The starting design is a 65-residue minibinder that lies against a SUKH-3 domain-containing protein from Streptomyces, meeting it with the end of its first helix, the following loop and its second helix. All structures and binding effects described here, however plausible, are computed predictions and have not been measured.

Target sequence: MNQAHQAPQAPQAPGAAQTPPTRPARQPIDRLDVTRFSVAVDAALRDAGWQPGRWDMHRAEVWADTLRAHTSPAGHRHAVFPAAVEAWAEFGGLHIQPPGAGREIAPTPFRIDPLHGLHLARTLGDLGHALETEICPLGEESDGQALLTIDAEGRVYSLDHTGDWYLGPTLDAALSTLVTGALPARLARA

Starting binder sequence: MKFSEKLLEEIKKVLHTSSRWFIDEFAPSLKHKLGLVLEEDELKELYIYFVKEGYISPNDVDFLD

Modelled complex:
Amino acid sequence: MNQAHQAPQAPQAPGAAQTPPTRPARQPIDRLDVTRFSVAVDAALRDAGWQPGRWDMHRAEVWADTLRAHTSPAGHRHAVFPAAVEAWAEFGGLHIQPPGAGREIAPTPFRIDPLHGLHLARTLGDLGHALETEICPLGEESDGQALLTIDAEGRVYSLDHTGDWYLGPTLDAALSTLVTGALPARLARA
Amino acid sequence: MKFSEKLLEEIKKVLHTSSRWFIDEFAPSLKHKLGLVLEEDELKELYIYFVKEGYISPNDVDFLD
């Protein structure tokens, strides 16, 4: 198999909200959110300004409106779906700078800001067709040298000039891949 | 080619976000990231240059005919 990642993720954090959080009735964030991410990943996210319960739906909706209003020169339009909006609401605007040398590759800084992919609606539509899903911009890594993307099922990919790279089956897994420097799997293109 | 090596390096940074490019996304990406606006002939020349140099693969096969 083409999986180059370490063993399956640690147990899911119990109490991860299945329903929309109600402010301020959100559960205490200490122990539950620490089990969501490894210590190293949690620290890198917090250093960038993340904390459990972070949720900026206003910013996420502004980005969603911007993407929906955009049309490529040939008439292609972005897909916008719940997995993308939720990712932007929780992690949008962060600039994560992983410390350390990485497990398998040197990690690079990355940002969660979908406008880095604004002008790639046709490219992302083509990728979505090949993967039988919808693809939406998520951000960038390596100072704009790679585009981060997310699909309708919450899977995350990095696109660069050498290929399309699978980062994980969920945003949480992809964040771990990026922060720890785990080796992503290269996708085959037809 | 009329593009300086310095400019070509900046354009390569824009191109790093995909291994395959449609020509009609190349132009707006250059404008968005670099403020660079090119005439159609200049754009085609630049696209063909990067394809021939192996930096990108074309998605617009009919464009190259």

Residues cited with numbers above 65 belong to the target, and the rest to the binder. The binder's His16 and Ser19 form backbone-to-backbone hydrogen bonds with the target's His161 and Asp160, respectively. In the loop, Thr17 rests on Ala146, Trp21 on Leu120, and Phe22 on Arg122 and Asp126. From the second helix, Asp24 forms a salt bridge with Arg122, Glu25 hydrogen-bonds to the backbone from Ala121 to Thr123, and Pro28 and His32 lie against His119. Each mutant is compared with the reference, the best design up to that point, which is initially this one.

The first mutant changes phenylalanine 22 to tyrosine, at a loop position whose ring lies on the target's Arg122 and Asp126. Consider this small addition, which tends to improve predicted binding. The ring keeps its contacts, and a hydrogen bond to Asp126 appears, probably because the new hydroxyl is well placed to donate to the carboxylate. Tyr22 enters the reference.

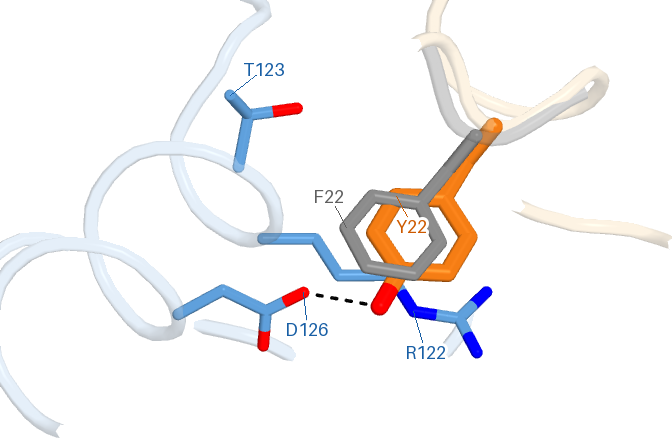
Phenylalanine 22 to tyrosine beside Arg122, Thr123 and Asp126, with the old side chain gray, the new one orange and target residues blue. Here and below, any dashes link polar atoms that lie close in one sampled model; a bond that most other predictions lack is treated as absent in the text.

Lysine 33 to isoleucine alters a second-helix residue that only grazes the target's His116 and Gly144. Put simply, the edit is predicted to make the binder stick far less tightly. No reliable bound arrangement emerges, and the lysine's marginal contacts do not explain so large a loss. Lys33 stays.

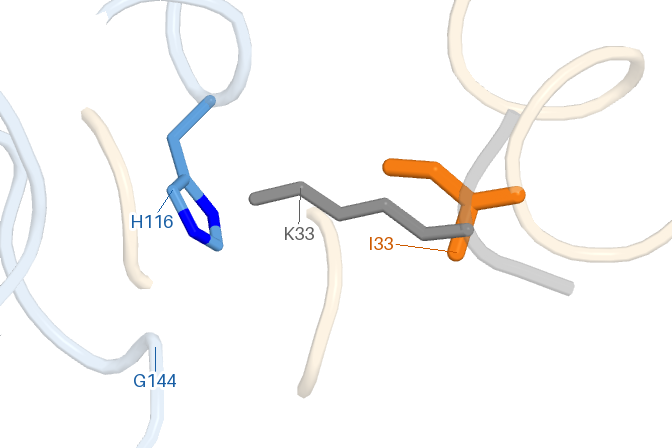
Lysine 33 to isoleucine, with target His116 and Gly144.

At the end of the first helix, histidine 16 to serine removes a ring from a residue that contacts the target's Gln145 and His161 and hydrogen-bonds to both. Adding this edit should make modelled binding tighter. Serine still touches Gln145 and preserves the backbone bond to His161, although the hydrogen bond to Gln145 is gone. A small side chain may fit more easily where the backbones approach closely. Ser16 is carried forward.

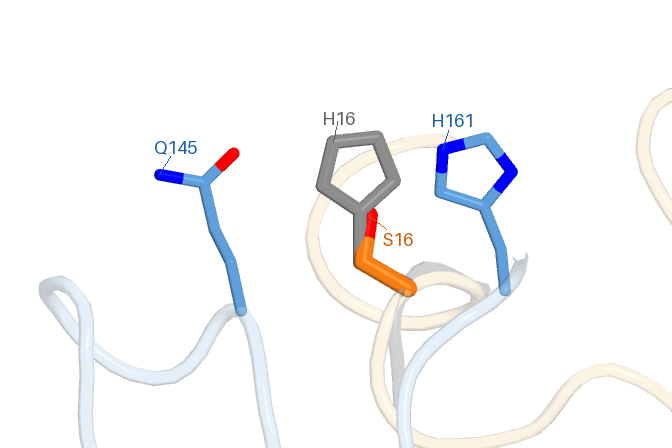
Histidine 16 to serine, with target Gln145 and His161.

Tyrosine 55 to glutamate puts an acid in a later binder loop, where the aromatic ring leans on the target's His161. The change seems to hurt predicted binding, and it is not retained. Glutamate scarcely reaches His161, so either the lost packing or the new negative charge could be responsible.

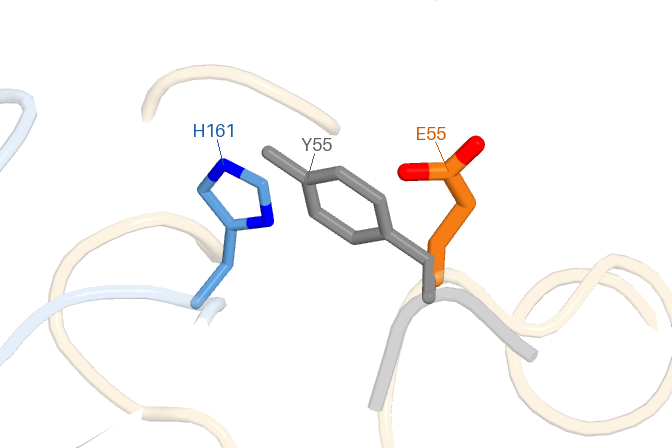
Tyrosine 55 to glutamate, with target His161.

Histidine 32 to asparagine replaces a second-helix residue that, in the current reference, lies against the target's His119 and hydrogen-bonds to the backbone of Leu115. The computed effect on binding is detrimental. Asparagine still meets His119 but lacks the bond to Leu115, and its smaller amide may cover this surface less well than a ring does. His32 remains.

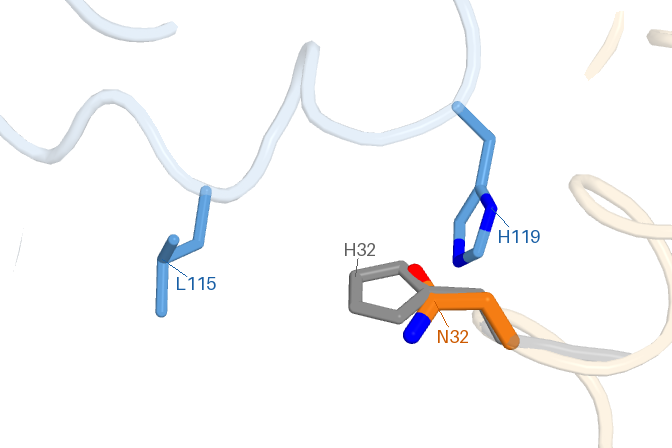
Histidine 32 to asparagine, with target Leu115 and His119.

Tyrosine 55 to glutamine returns to the ring that rests on the target's His161. Consider this neutral replacement, which tends to leave predicted binding about where it was. Glutamine makes as little contact with His161 as glutamate does, which suggests that the acid's penalty comes more from its charge than from the missing ring. The reference keeps Tyr55.

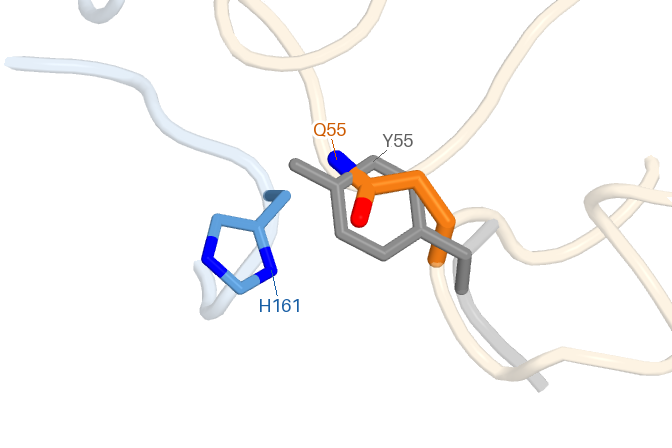
Tyrosine 55 to glutamine, with target His161.

Tyrosine 22 to isoleucine substitutes a branched aliphatic group for the ring that covers the target's Arg122 and hydrogen-bonds to Asp126. In short, this binder is expected to hold the target much less tightly. It cannot be placed on the target with confidence, and the edit is dropped. Hydrophobicity alone appears insufficient here, since isoleucine offers neither a flat face nor a hydroxyl.

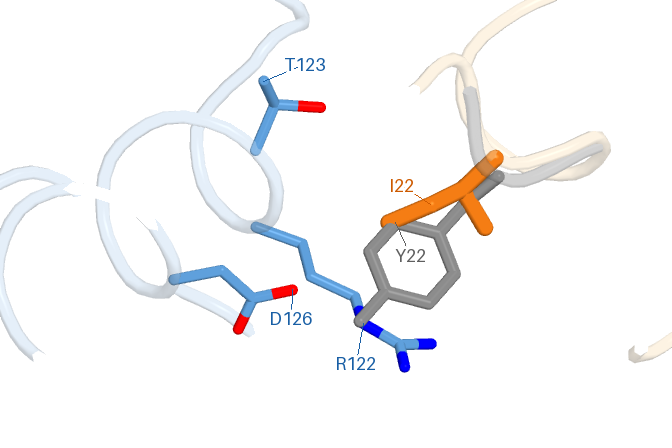
Tyrosine 22 to isoleucine, with target Arg122, Thr123 and Asp126.

Threonine 17 to lysine lengthens a loop residue that sits on the target's strand residues Ala146 and Leu147. Introducing it should weaken computed binding. Lysine keeps those contacts and adds a salt bridge to Glu140 and a hydrogen bond to the Gly144 backbone, while the binder's Ser16 gains a bond to the Gln145 backbone. These gains do not explain the result, though the cost of drawing a charge out of water beside a nonpolar patch might. The edit is set aside.

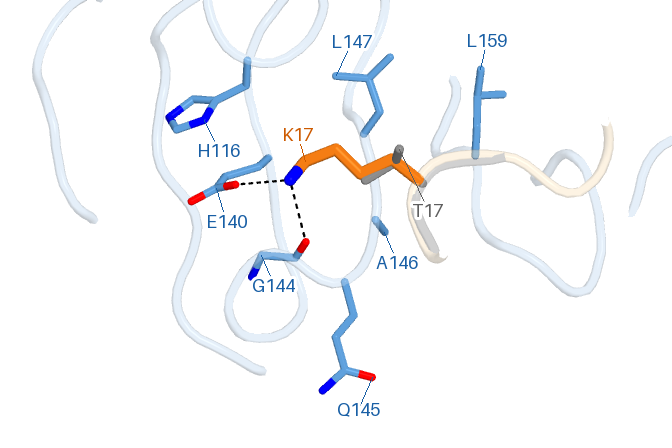
Threonine 17 to lysine, with target residues including Glu140, Gly144, Ala146 and Leu147.

Tyrosine 22 to aspartate places a short acid where the ring meets the target's Arg122 and Asp126. The change seems to hurt predicted binding severely. The binder adopts a different pose, in which Asp22 contacts His119 and Leu120, forms a salt bridge with Arg122, and hydrogen-bonds to Thr123 and the nearby backbone. The acid thus takes up partners that Glu25 has in the reference, apparently a poor exchange for the original arrangement. Tyr22 stays.

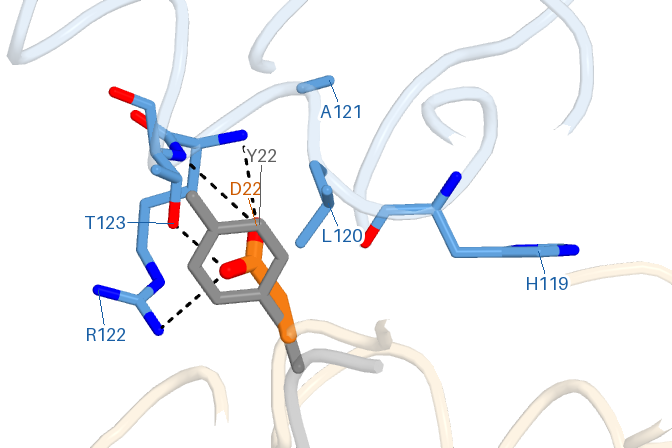
Tyrosine 22 to aspartate, with the old binder laid onto the new pose beside target His119 through Thr123.

Proline 28 to aspartate alters a second-helix residue that rests against the target's His119. The effect on modelled binding is favorable. Aspartate hydrogen-bonds to His119 and touches Pro73. Elsewhere, Ser16 gains a bond to the Gln145 backbone, and the Tyr55 backbone gains one to His161. The new polar contacts may contribute, as may the removal of proline, which lacks the amide hydrogen used in helical bonding. Asp28 joins the reference.

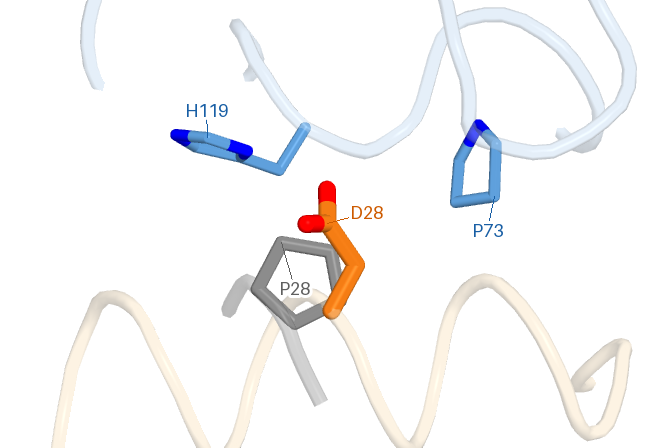
Proline 28 to aspartate, with target Pro73 and His119.

Threonine 17 to isoleucine keeps a branched shape but removes the hydroxyl from a residue that now touches only the target's Ala146. Consider this exchange, which tends to strengthen predicted binding. Isoleucine spreads across Leu120, Ala146 and Leu147, and fuller burial of this hydrophobic patch is the likely benefit, consistent with lysine's poor showing. Ile17 is carried forward.

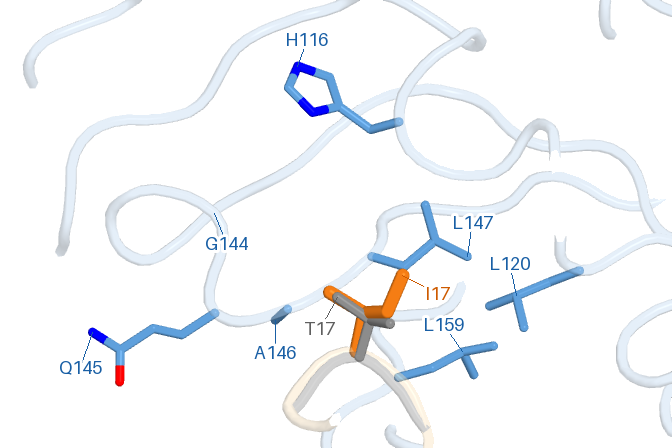
Threonine 17 to isoleucine, with target residues including Leu120, Ala146 and Leu147.

Glutamate 25 to arginine reverses the charge of a residue that lies against the target's Leu120 and Arg122, bonding to the backbone of Ala121 through Thr123 and to the Thr123 side chain. Put simply, the binder is predicted to stick far less tightly, and no dependable pose is found. Consecutive backbone amides make a natural site for a carboxylate, and arginine, a larger, positive hydrogen-bond donor, presumably cannot occupy it. Glu25 is kept.

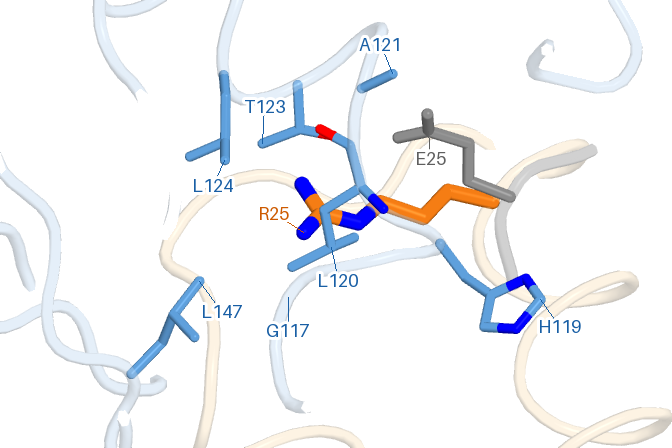
Glutamate 25 to arginine, with the mutant laid onto the earlier design's pose near target Leu120, Ala121 and Thr123.

Aspartate 24 to glutamate extends the acid that touches the target's Pro73 and pairs with Arg122. Adding this edit should make little difference to computed binding. Both interactions persist, suggesting that the site has room for either length of acid. The reference retains Asp24.

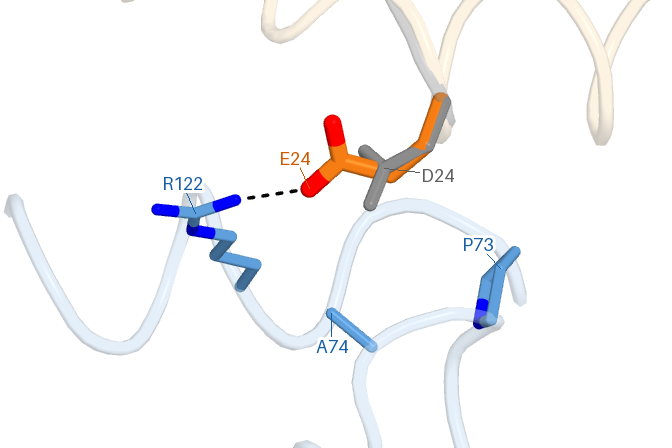
Aspartate 24 to glutamate, with target Pro73, Ala74 and Arg122.

Tyrosine 22 to serine keeps a hydroxyl but deletes the ring spanning the target's Arg122 and Asp126. The change seems to do great harm to predicted binding. Serine touches Arg122 but no longer reaches Asp126. Asp24 also loses Pro73 and its salt bridge, and Glu25 loses its bond to Ala121. New hydrogen bonds from Ser16 and the Arg20 backbone do not compensate, so the ring may help to seat its neighbors. Tyr22 remains.

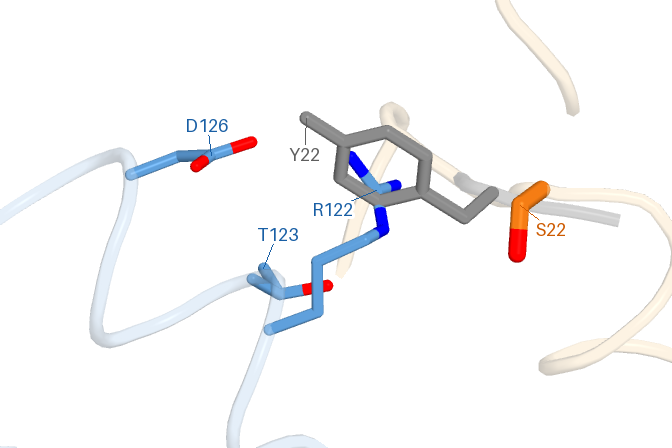
Tyrosine 22 to serine, with target Arg122, Thr123 and Asp126.

Serine 16 to tyrosine enlarges a residue that hydrogen-bonds to the target backbone at Gln145 and His161. The predicted effect on binding is strongly detrimental. Tyrosine still touches Gln145 and bonds to His161, but the Gln145 bond disappears, as does the bond from Tyr55 to His161, although Ser19 gains one to Arg189. Together with the histidine result, this suggests that rings crowd the site. Ser16 stays.

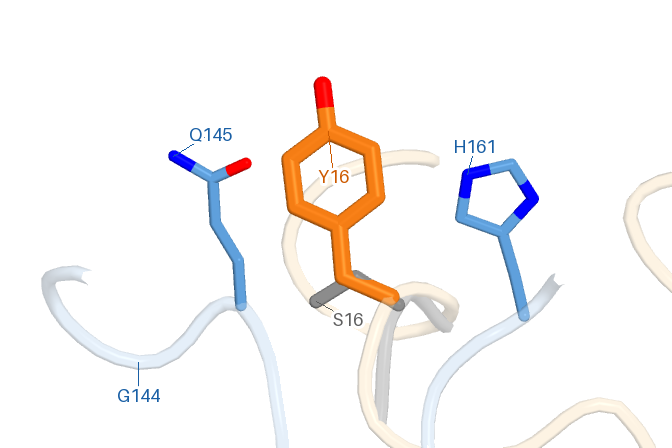
Serine 16 to tyrosine, with target Gly144, Gln145 and His161.

Isoleucine 17 to lysine puts a charge in place of the side chain covering the target's Leu120, Ala146 and Leu147. Consider this substitution, which tends to worsen modelled binding sharply. Lysine leaves the patch and merely brushes Gly144, Gln145 and His161, while Ser16, Glu25 and Tyr55 lose their respective bonds to Gln145, Ala121 and His161. Removing the hydrophobic anchor seems to loosen the wider interface, and Ile17 is kept.

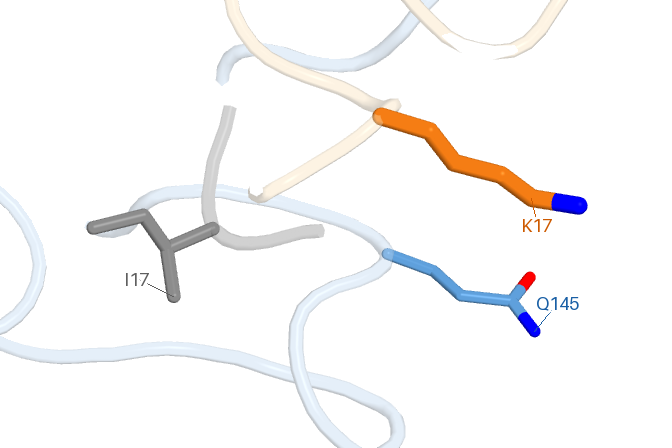
Isoleucine 17 to lysine, with the old binder laid onto the new pose beside target Gln145.

Aspartate 41 to serine removes a charge from the third helix, at a position with no persistent target contact. Put plainly, the binder is expected to stick much as before. Serine likewise finds no lasting partner, which probably explains the indifference, although Ile17 picks up a contact with the target's Gln145. The reference is unchanged.

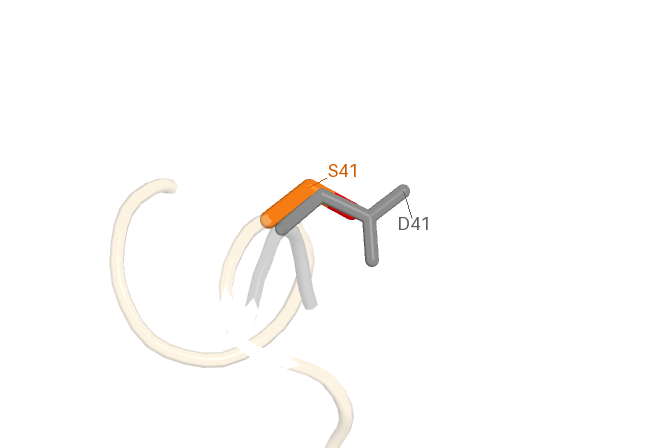
Aspartate 41 to serine, with no target residue near enough to be drawn.

Histidine 32 to arginine puts a long, positive side chain where the ring meets the target's His119. Adding this edit should make predicted binding weaker. Arginine also lies against His119, so the contacts do not account for the difference. Since asparagine fares worse as well, the compact ring may simply fit better, and His32 is retained.

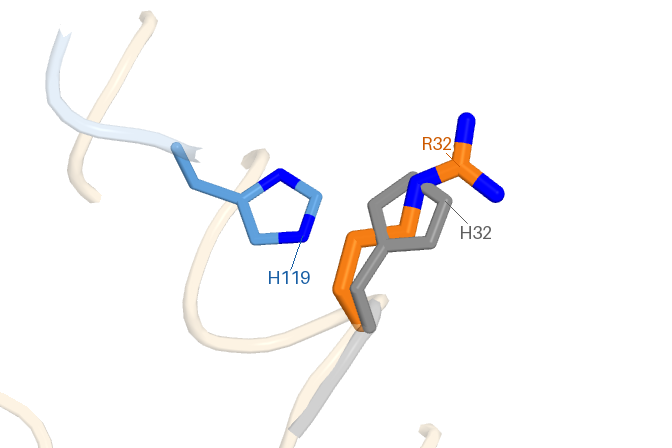
Histidine 32 to arginine, with target His119.

The best design combines histidine 16 to serine, threonine 17 to isoleucine, phenylalanine 22 to tyrosine and proline 28 to aspartate. It is predicted to bind far better than the starting design, and its interface is modelled with confidence.

Final binder sequence: MKFSEKLLEEIKKVLSISSRWYIDEFADSLKHKLGLVLEEDELKELYIYFVKEGYISPNDVDFLD

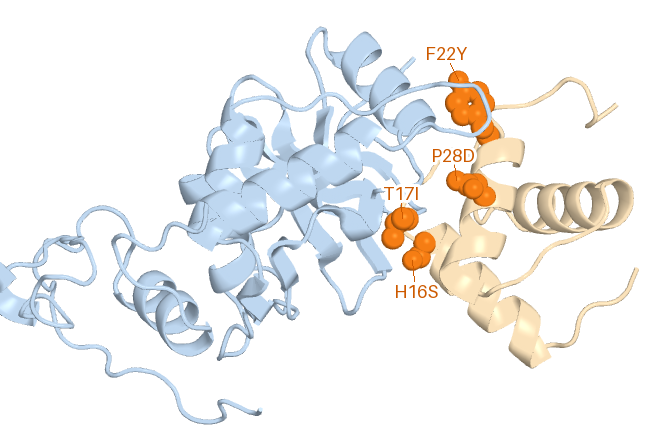
The whole final complex, with the target pale blue, the binder pale orange and side chains that differ from the start shown as orange spheres.

Against this target, the predictions favor an interface carried by binder positions 16, 17, 22 and 25. They call for a small residue at 16, where the backbone pairs with the target's His161, and a branched hydrophobic one at 17 to cover Leu120, Ala146 and Leu147. Tyrosine is preferred at 22, laying a ring on Arg122 and offering a hydroxyl to Asp126, while glutamate at 25 engages the backbone from Ala121 to Thr123. In support, they favor either acid at 24 for Arg122, and aspartate at 28 and histidine at 32 beside His119. Ser19 and Trp21 also make contact but are untested.

The predictions disfavor rings at 16, lysine at 17, loss of the ring at 22, charge reversal at 25, proline at 28 and glutamate at 55. They also disfavor isoleucine at 33, a reminder that a residue with little visible contact is not necessarily free to change.